# Side-chain swaps in a nanobody against a JAB domain protein

The target was a JAB domain-containing protein from Bacillaceae: MQRADTFIMKKEVYLEMINCCRQKLPLEGCGLISGREGFGETLWCLPDSSISQSMFYISQDTLFSVVKQIEKRNEKLTGVFHSHPTTPAYPSSYDIRNNPYSHLAYLIVSFKKSEPDVGIFKIINQKHVSPLKIKVV

The starting nanobody, numbered sequentially along its chain: QVQLQESGGGLVQAGGSLRLSCAASAAIFRYFPMGWYRQAPGKERAAAAAAFDPDNTFAADSVKGRFTISRDNAKNTVYLQMNSLKPEDTAVYYCAARFFVFTRGPYWGQGTQVTVSS

A model of the two together, with the target as the first chain:
Amino acid sequence: MQRADTFIMKKEVYLEMINCCRQKLPLEGCGLISGREGFGETLWCLPDSSISQSMFYISQDTLFSVVKQIEKRNEKLTGVFHSHPTTPAYPSSYDIRNNPYSHLAYLIVSFKKSEPDVGIFKIINQKHVSPLKIKVV
Amino acid sequence: QVQLQESGGGLVQAGGSLRLSCAASAAIFRYFPMGWYRQAPGKERAAAAAAFDPDNTFAADSVKGRFTISRDNAKNTVYLQMNSLKPEDTAVYYCAARFFVFTRGPYWGQGTQVTVSS
């Protein structure tokens, strides 16, 4: 029951995503979102692994472990997220080129303004950014 | 711990064919784009072919027209079909998988030896 232009996610998952990212400030936070039927039902906040303020990475073993846990819950990966501590809620050129997953929701949490701002997108063929609507339930 | 399992290497005469297989867990196969690298004696490991999805594949110039990458979704397996083999194709062939977002470097298999005799 999910429209192609809308990402549905639980209110608690939405709030957990913001908190995950806020706790990493002034560094970028990141993580995964999983669920059934394309929904955002479970949040996976990834650990601190920042090398610098503008560069971080997570080991493949850590990501594999999280994806295995998603599968054990009979869920599927439905979204990826990270934060922009000082820039708008829109994916950078680097974000676009390094996301080959056209079918996942791509979420950016921005702390540029006093209140967190969340942008949601599909990134198609590592070039085209298509905004999504969010429905928090 | 072992997430990728290569097979199908061996000894073959020049002009012959081999098919390499790389079995992965469902989680890796679904979410980690997979490819093949090779390392000849005394050389650096280099990309041979990669599959990002069914319609997005790559083959290195040195093997174009001879090597084809394909996927079997039912078996969670990626194949490298190698035809018209030459002695310079002799190398250890590695299956690799990489979750692109937030990471650097791929996850490597153990490797399988391919030897092409003249």

Every structure and effect reported here came from computational prediction, and none was measured.

## Isoleucine 28 to glutamate, phenylalanine 102 to valine, arginine 104 to valine

For this candidate, predicted binding deteriorated. The swaps added a charge to the binder's CDR1 loop and shortened two CDR3 side chains. Neither the starting nanobody nor the candidate settled into a reliable position on the target, so contacts could not explain the decline. The starting design remained the incumbent.

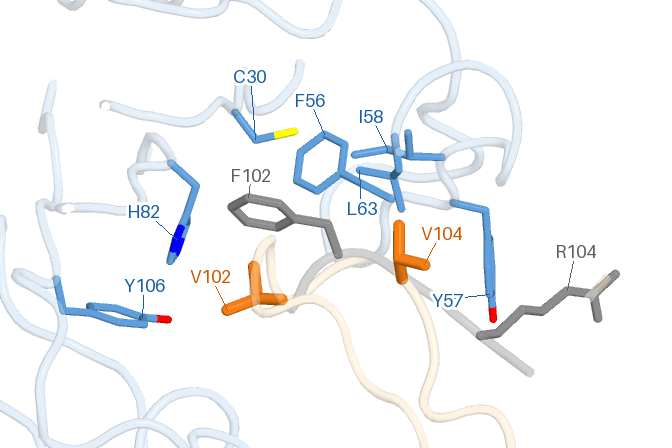
Phenylalanine 102 and arginine 104 to valine near target Phe56, Tyr57 and Ile58, with old side chains gray, new ones orange and target residues blue. Here and below, any dashes link polar atoms that lie close in one sampled model; the text goes by what most predictions agree on, which may be fewer bonds.

## Phenylalanine 99 to glutamine, glycine 105 to tyrosine, tyrosine 107 to phenylalanine

With these CDR3 swaps, modelled binding was diminished. An aromatic ring became an amide, a glycine acquired a ring, and a tyrosine lost its hydroxyl. Again there was no trustworthy complex to interpret, and the swaps were dropped.

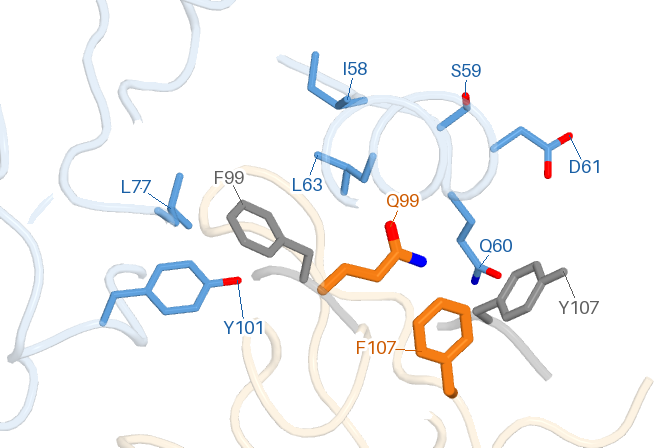
Phenylalanine 99 to glutamine and tyrosine 107 to phenylalanine, near target Gln60, Asp61, Leu63 and Leu77.

## Arginine 30 to tyrosine, phenylalanine 102 to isoleucine, arginine 104 to lysine

Introduce these, and what you got was a predicted decline in binding. CDR1 gave up a positive charge, while the CDR3 swaps preserved hydrophobicity and charge but altered shape. The placement stayed uncertain, leaving the cause unknown and the incumbent unchanged.

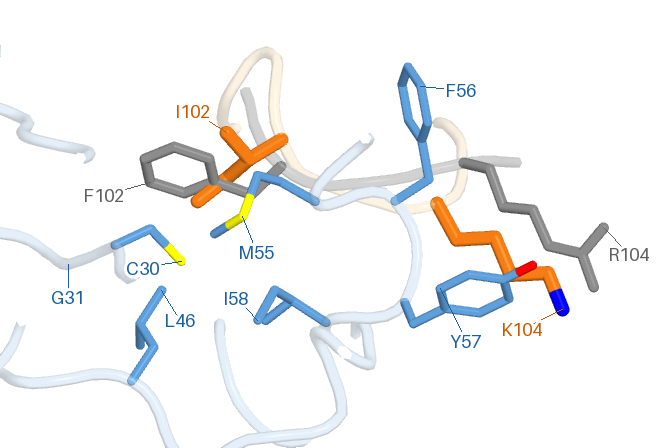
Phenylalanine 102 to isoleucine and arginine 104 to lysine, near target Cys30, Leu46, Phe56 and Tyr57.

## Glycine 105 to glutamate

In simulations of the complex, this candidate was predicted to bind more favorably than the incumbent and replaced it. A credible pose now appeared, with the backbone of the binder's Glu105, in CDR3, hydrogen-bonded to the target's Gln60.

Notice that the carboxylate itself had no evident partner. Glycine allows unusual backbone freedom, so one plausible inference was that glutamate restricted the loop to shapes that suited the target.

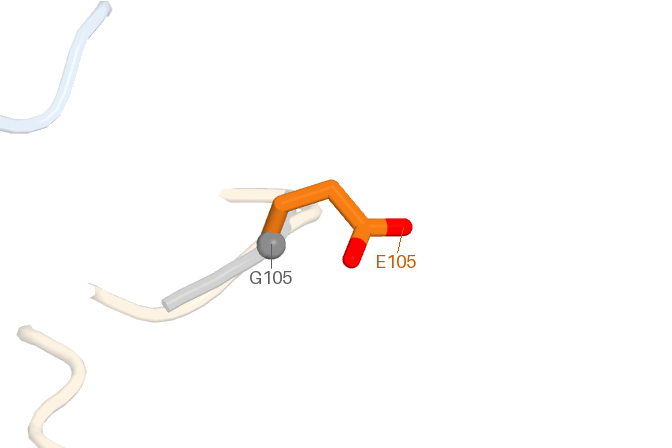
Glycine 105 to glutamate, with no target residue close enough to be drawn.

## Arginine 104 to tryptophan

For this CDR3 variant, binding was predicted to deteriorate. The arginine had rested against the target's Tyr57, and the tryptophan did the same, while the binder's Phe102 picked up a contact with the target's Gly31. Those contacts offered no reason for the loss. Arginine stayed for now.

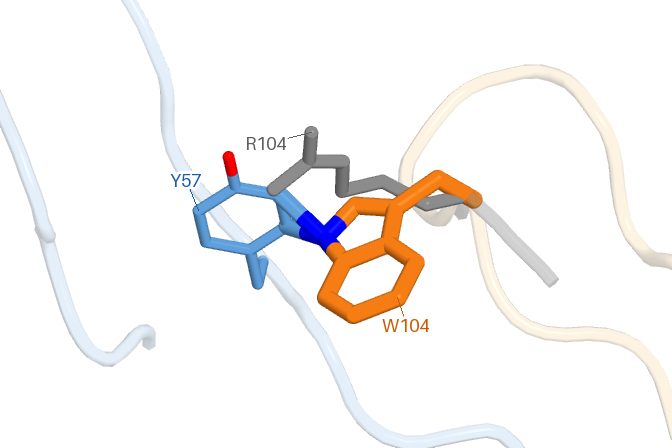
Arginine 104 to tryptophan beside target Tyr57.

## Arginine 104 to tyrosine, proline 106 to leucine, tyrosine 107 to phenylalanine

These CDR3 swaps diminished computed binding and were set aside. Position 104 still lay against the target's Tyr57, and position 106 still only grazed its Gln60.

The larger difference was at 107. The binder's tyrosine had hydrogen-bonded to the target's Asp61 and to the backbone of Gln60 and Asp61. Phenylalanine, lacking the hydroxyl, merely leaned on Gln60 and Phe64. In CDR1, the binder's Tyr31 also let go of the target's Glu71. New contacts formed elsewhere, but perhaps did not repay the lost hydrogen bonds.

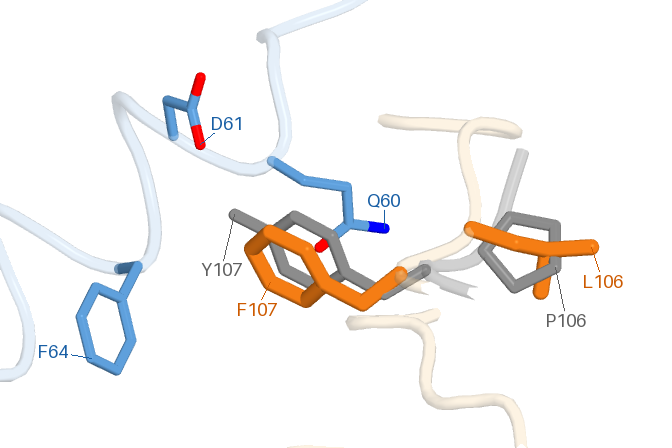
Tyrosine 107 to phenylalanine and proline 106 to leucine, near target Gln60, Asp61 and Phe64.

## Phenylalanine 52 to leucine, phenylalanine 102 to lysine, proline 106 to arginine

What these swaps gave was a steep decline in predicted binding, with no dependable pose, and the incumbent held. In that design, Phe52 in CDR2 touched the target's Pro100. Phe102 nestled among the target's Cys30, Leu46, Phe56 and Ile58, pairing backbones with Ile58. Putting a charged lysine into such nonpolar surroundings is usually costly, which made it the leading suspect, though it was never tested alone.

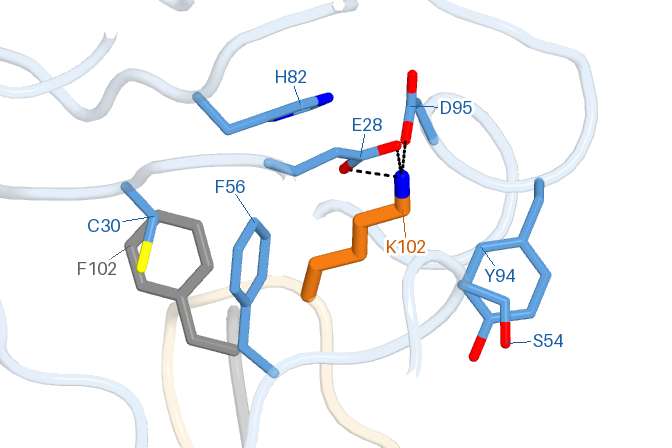
Phenylalanine 102 to lysine, with target Cys30, Phe56 and His82 among the residues shown.

## Phenylalanine 52 to proline, phenylalanine 58 to tyrosine, glutamate 105 to aspartate

In simulations, this candidate was predicted to bind less favorably than the incumbent and was discarded. Its pose was too uncertain to read. The binder's Phe58 had made no consistent target contact, whereas Phe52 had met the target's Pro100, and Glu105 had bonded to Gln60 through its backbone. Proline might have distorted CDR2, but the swaps could not be separated.

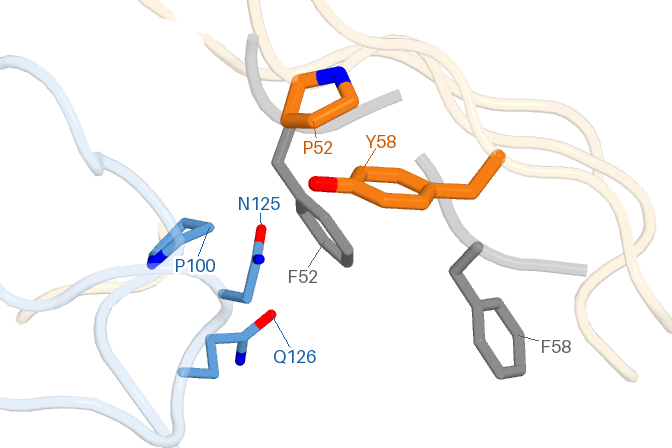
Phenylalanine 52 to proline and phenylalanine 58 to tyrosine, near target Pro100, Asn125 and Gln126.

## Aspartate 53 to valine, proline 54 to glutamate, phenylalanine 100 to glycine

For this candidate, predicted binding improved, and it became the incumbent with all three swaps. In CDR2, Asp53 had only brushed the target's Pro100 and Ser102; valine settled against Pro100, a nonpolar partner for a nonpolar ring. Pro54 had had no stable partner; glutamate lay against the target's Tyr101 and Ser102 and hydrogen-bonded to the backbone of Ser102 and His103.

In CDR3, glycine gave up the phenylalanine's contact with the target's Pro100 but kept the backbone bond to Tyr101. The binder's Pro33 now reached Pro100 too. Removing a bulky ring may have let the neighboring loops approach, although no swap earned the credit individually.

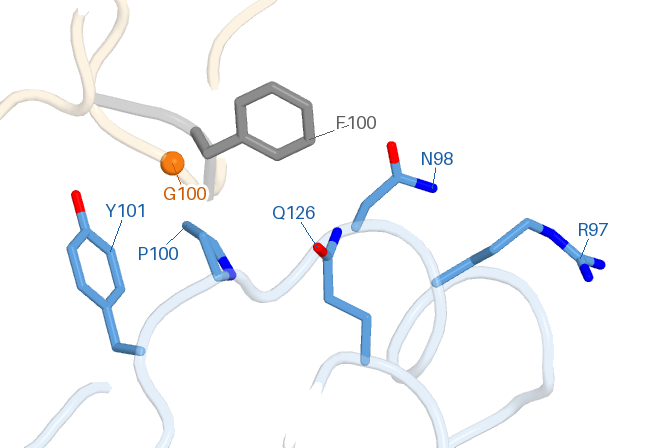
Phenylalanine 100 to glycine near target Asn98, Pro100 and Tyr101.

## Glutamate 54 to alanine, valine 101 to glycine, glutamate 105 to aspartate

Here modelled binding was greatly diminished, and nothing was kept. Alanine could not make the glutamate's hydrogen bonds to the target's Ser102 and His103, and it lost regular contact altogether. The binder's Val101 had fitted against the target's Val80, Asn99 and Tyr101, whereas glycine only skimmed Phe56 and Asn98. Asp105 retained the backbone bond to Gln60, so the two stripped side chains seemed the likelier causes.

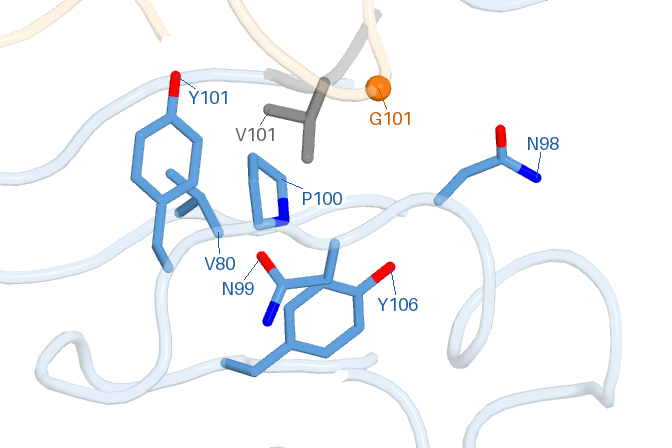
Valine 101 to glycine near target Val80, Asn99 and Tyr101.

## Tyrosine 31 to proline, proline 33 to arginine, arginine 98 to serine

These swaps brought a large decline in predicted binding and left no convincing pose. In the incumbent, which stayed, Tyr31 of CDR1 lay across the target's Val67, Glu71 and Leu77, with hydrogen bonds to the Leu77 backbone and, through its own backbone, to Tyr101. Proline has neither an aromatic ring, a hydroxyl nor a backbone NH.

Arginine at 33 also brought charge to a site that had met the target's Pro100 and Tyr101. Either swap could have mattered, while the binder's Arg98 had scarcely reached Gln60.

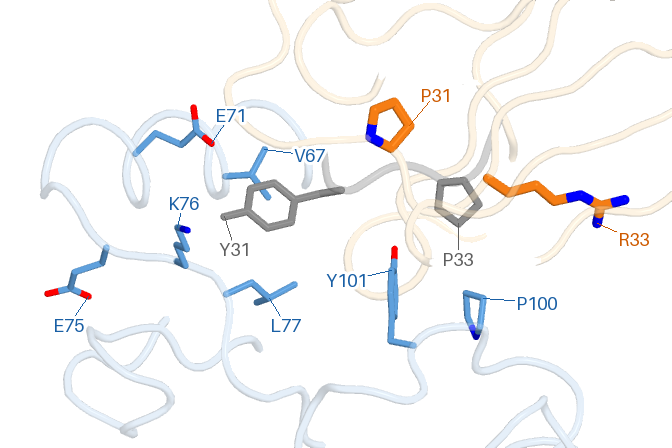
Tyrosine 31 to proline and proline 33 to arginine, laid onto the earlier design's pose, near target Val67, Glu71, Leu77 and Pro100.

## Alanine 27 to glutamate, proline 33 to methionine, arginine 104 to tryptophan

In simulations, this candidate was predicted to bind more favorably than the incumbent, and all three swaps were carried forward. In CDR1, Glu27 kept the alanine's contact with the target's Phe64 and extended to Lys68. The opposite charges may have helped, though no salt bridge appeared. Met33 kept the contact with the target's Pro100 but not with Tyr101.

Trp104 spread over the target's Met55, Phe56 and Tyr57, where arginine had engaged only Tyr57, with a hydrogen bond that was now gone. That looked persuasive, but remember that this swap alone had lowered predicted binding in an earlier design.

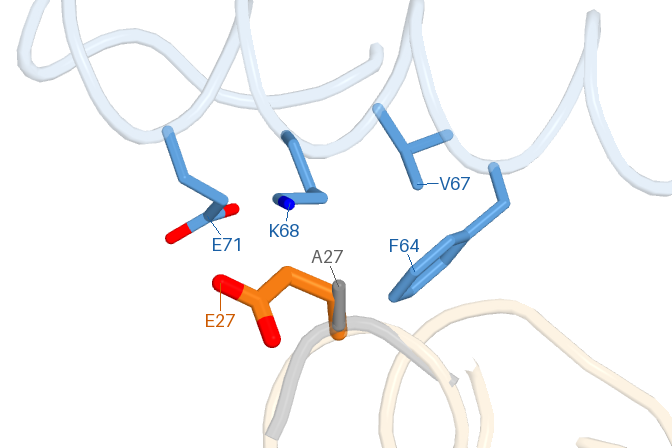
Alanine 27 to glutamate near target Phe64, Val67, Lys68 and Glu71.

## Tyrosine 31 to phenylalanine, arginine 98 to tryptophan, phenylalanine 99 to histidine

For this candidate, computed binding deteriorated sharply, and it was rejected. The nanobody adopted a different pose. Phe31 hardly reached the target's Gln60, having lost the tyrosine's hydrogen bonds to Glu71, Leu77 and Tyr101, and Trp98 landed on the target's Pro100.

The binder's Phe99 had sat among the target's Leu32, Leu63, Leu77 and Tyr101; the more polar histidine engaged only Gln60. Losing a hydroxyl and a hydrophobic anchor together may have unseated the binder.

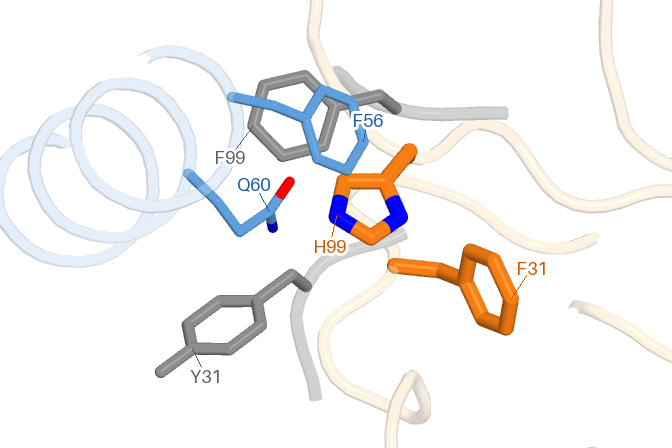
Phenylalanine 99 to histidine and tyrosine 31 to phenylalanine, with the old binder laid onto the new pose, near target Phe56 and Gln60.

## Glutamate 27 to tryptophan, phenylalanine 32 to glutamine, threonine 103 to alanine

With these swaps, predicted binding was severely diminished, so the incumbent stood. Both CDR1 positions left the target's Phe64: Trp27 lay on Lys68 and Glu71, and Gln32 made only glancing contact with Gln60.

In CDR3, Thr103 had hydrogen-bonded to the target's Gln60 and Ile58 backbone while touching Leu63. Alanine, with no hydroxyl, simply touched Gln60. The binder's Phe99 also lost Leu77 and Tyr101, suggesting that the disturbance had spread.

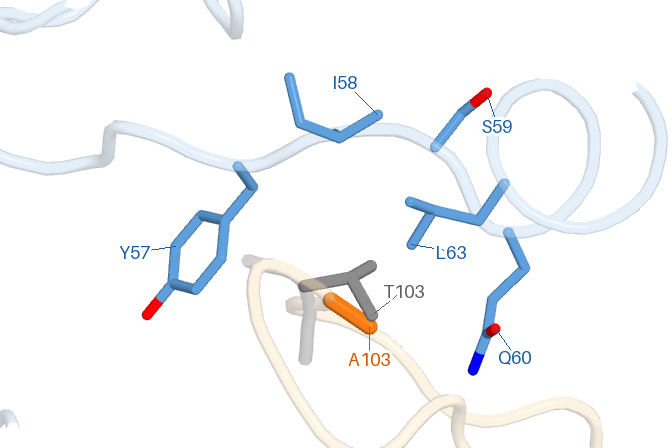
Threonine 103 to alanine near target Ile58, Gln60 and Leu63.

## Tryptophan 104 to arginine

Reverse this one swap, and what you got was essentially no shift in predicted binding. Arginine kept the target's Tyr57 but gave up Met55 and Phe56, while small gains and losses occurred elsewhere. The incumbent kept its tryptophan.

The lesson was that broader contact need not mean a better design. The gain that had accompanied Trp104 probably came from Glu27, Met33 or both.

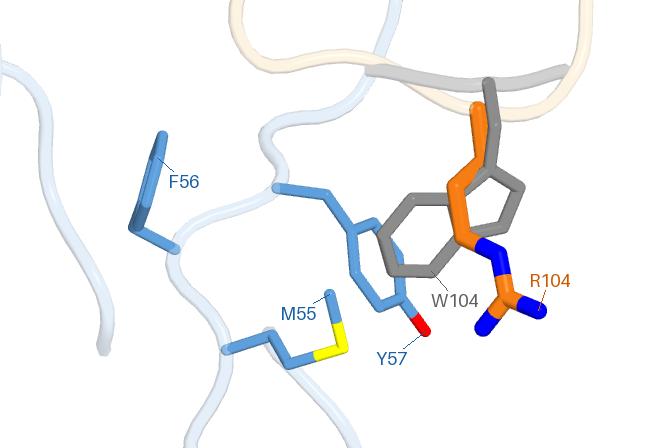
Tryptophan 104 to arginine beside target Met55, Phe56 and Tyr57.

## Glutamate 54 to tyrosine, phenylalanine 99 to isoleucine, threonine 103 to phenylalanine

In simulations, this candidate was predicted to bind far less favorably than the incumbent and was not adopted. No reliable pose survived. The swaps removed the carboxylate that had bonded to the target's Ser102, the ring among its leucines, and the hydroxyl beside Ile58 and Gln60. Any of these losses might have been responsible.

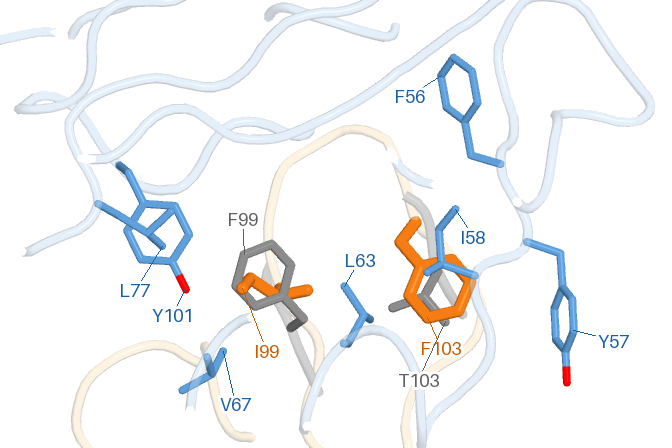
Threonine 103 to phenylalanine and phenylalanine 99 to isoleucine, near target Ile58, Leu63, Leu77 and Tyr101.

## Arginine 30 to glutamine, tyrosine 31 to arginine, tyrosine 107 to glutamate

For this variant, modelled binding deteriorated markedly, the pose became uncertain, and the swaps were abandoned. The binder's Arg30 had formed a salt bridge with the target's Glu71, although it also sat near the like-charged Lys76. Neutral glutamine could not preserve that bridge. Both interface tyrosines became charged, and Glu107 would plausibly have been repelled by the target's Asp61, which Tyr107 had hydrogen-bonded.

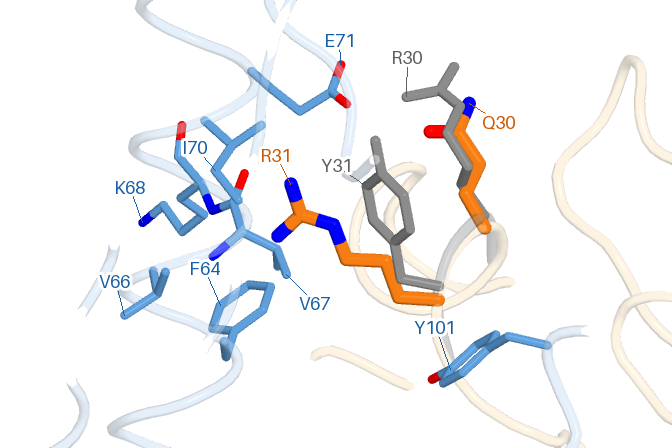
Tyrosine 31 to arginine and arginine 30 to glutamine, laid onto the earlier design's pose, near target Val67, Lys68 and Glu71.

## Phenylalanine 99 to leucine, glycine 100 to valine, threonine 103 to leucine

These CDR3 swaps strongly diminished predicted binding, gave no credible pose and were dropped. Leu99 was hydrophobic but perhaps a poor shape for the target's leucine patch. Val100 added branching where the backbone had bonded to the target's Tyr101, though size alone was a doubtful explanation, since phenylalanine had once made that bond. Leu103 lacked the threonine's hydroxyl.

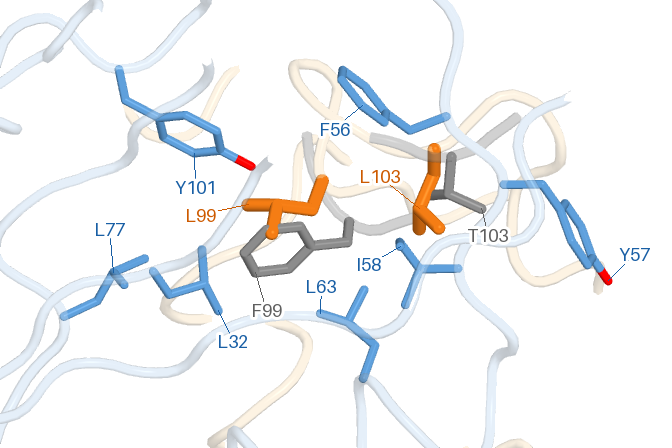
Phenylalanine 99 to leucine and threonine 103 to leucine, near target Leu32, Ile58, Leu63 and Leu77.

## What the predictions favored

The best design carried Glu27, Met33, Val53, Glu54, Gly100, Trp104 and Glu105. Its predicted binding was far better than that of the starting nanobody, although the modelled interface was only moderately confident.

Its sequence was: QVQLQESGGGLVQAGGSLRLSCAASAEIFRYFMMGWYRQAPGKERAAAAAAFVEDNTFAADSVKGRFTISRDNAKNTVYLQMNSLKPEDTAVYYCAARFGVFTWEPYWGQGTQVTVSS

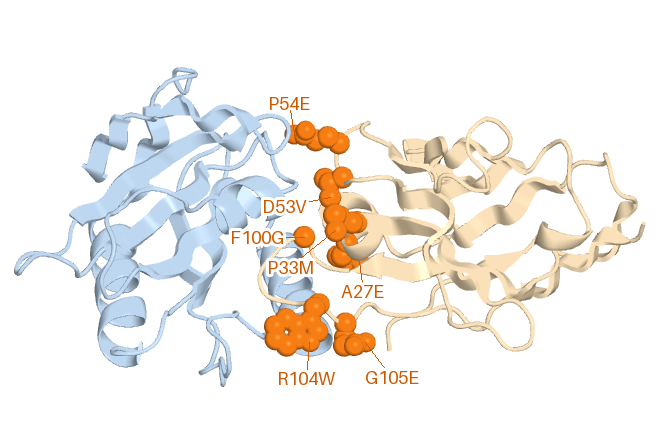
The final complex, with the target pale blue, the binder pale orange and side chains that differ from the start as orange spheres.

So what did this target want? Most swaps came in groups, so the preferences were largely inferred. The predictions favored a nonpolar CDR3 core: Phe99 among the target's leucines, Val101 against its Tyr101, and Phe102 among Cys30, Leu32, Leu46, Ile58 and Val80. Around that core they favored hydroxyls, with Thr103 at the target's Ile58 and Gln60, Tyr107 at Gln60 and Asp61, and Tyr31 at Glu71 and Leu77.

At the edges, they favored Glu27 near the target's Lys68, Arg30 opposite Glu71, Phe32 on Phe64, nonpolar residues at 33 and 53 against Pro100 and Tyr101, and Glu54 bonding to Ser102. Glycine suited the binder's position 100, and glutamate outperformed glycine at 105, the only gain isolated to one swap. Position 104 ultimately accepted arginine or tryptophan.

The predictions argued against putting charged or polar residues in the core, replacing its rings with aliphatic side chains, removing the bonding hydroxyls, or trimming away Glu54 and Val101.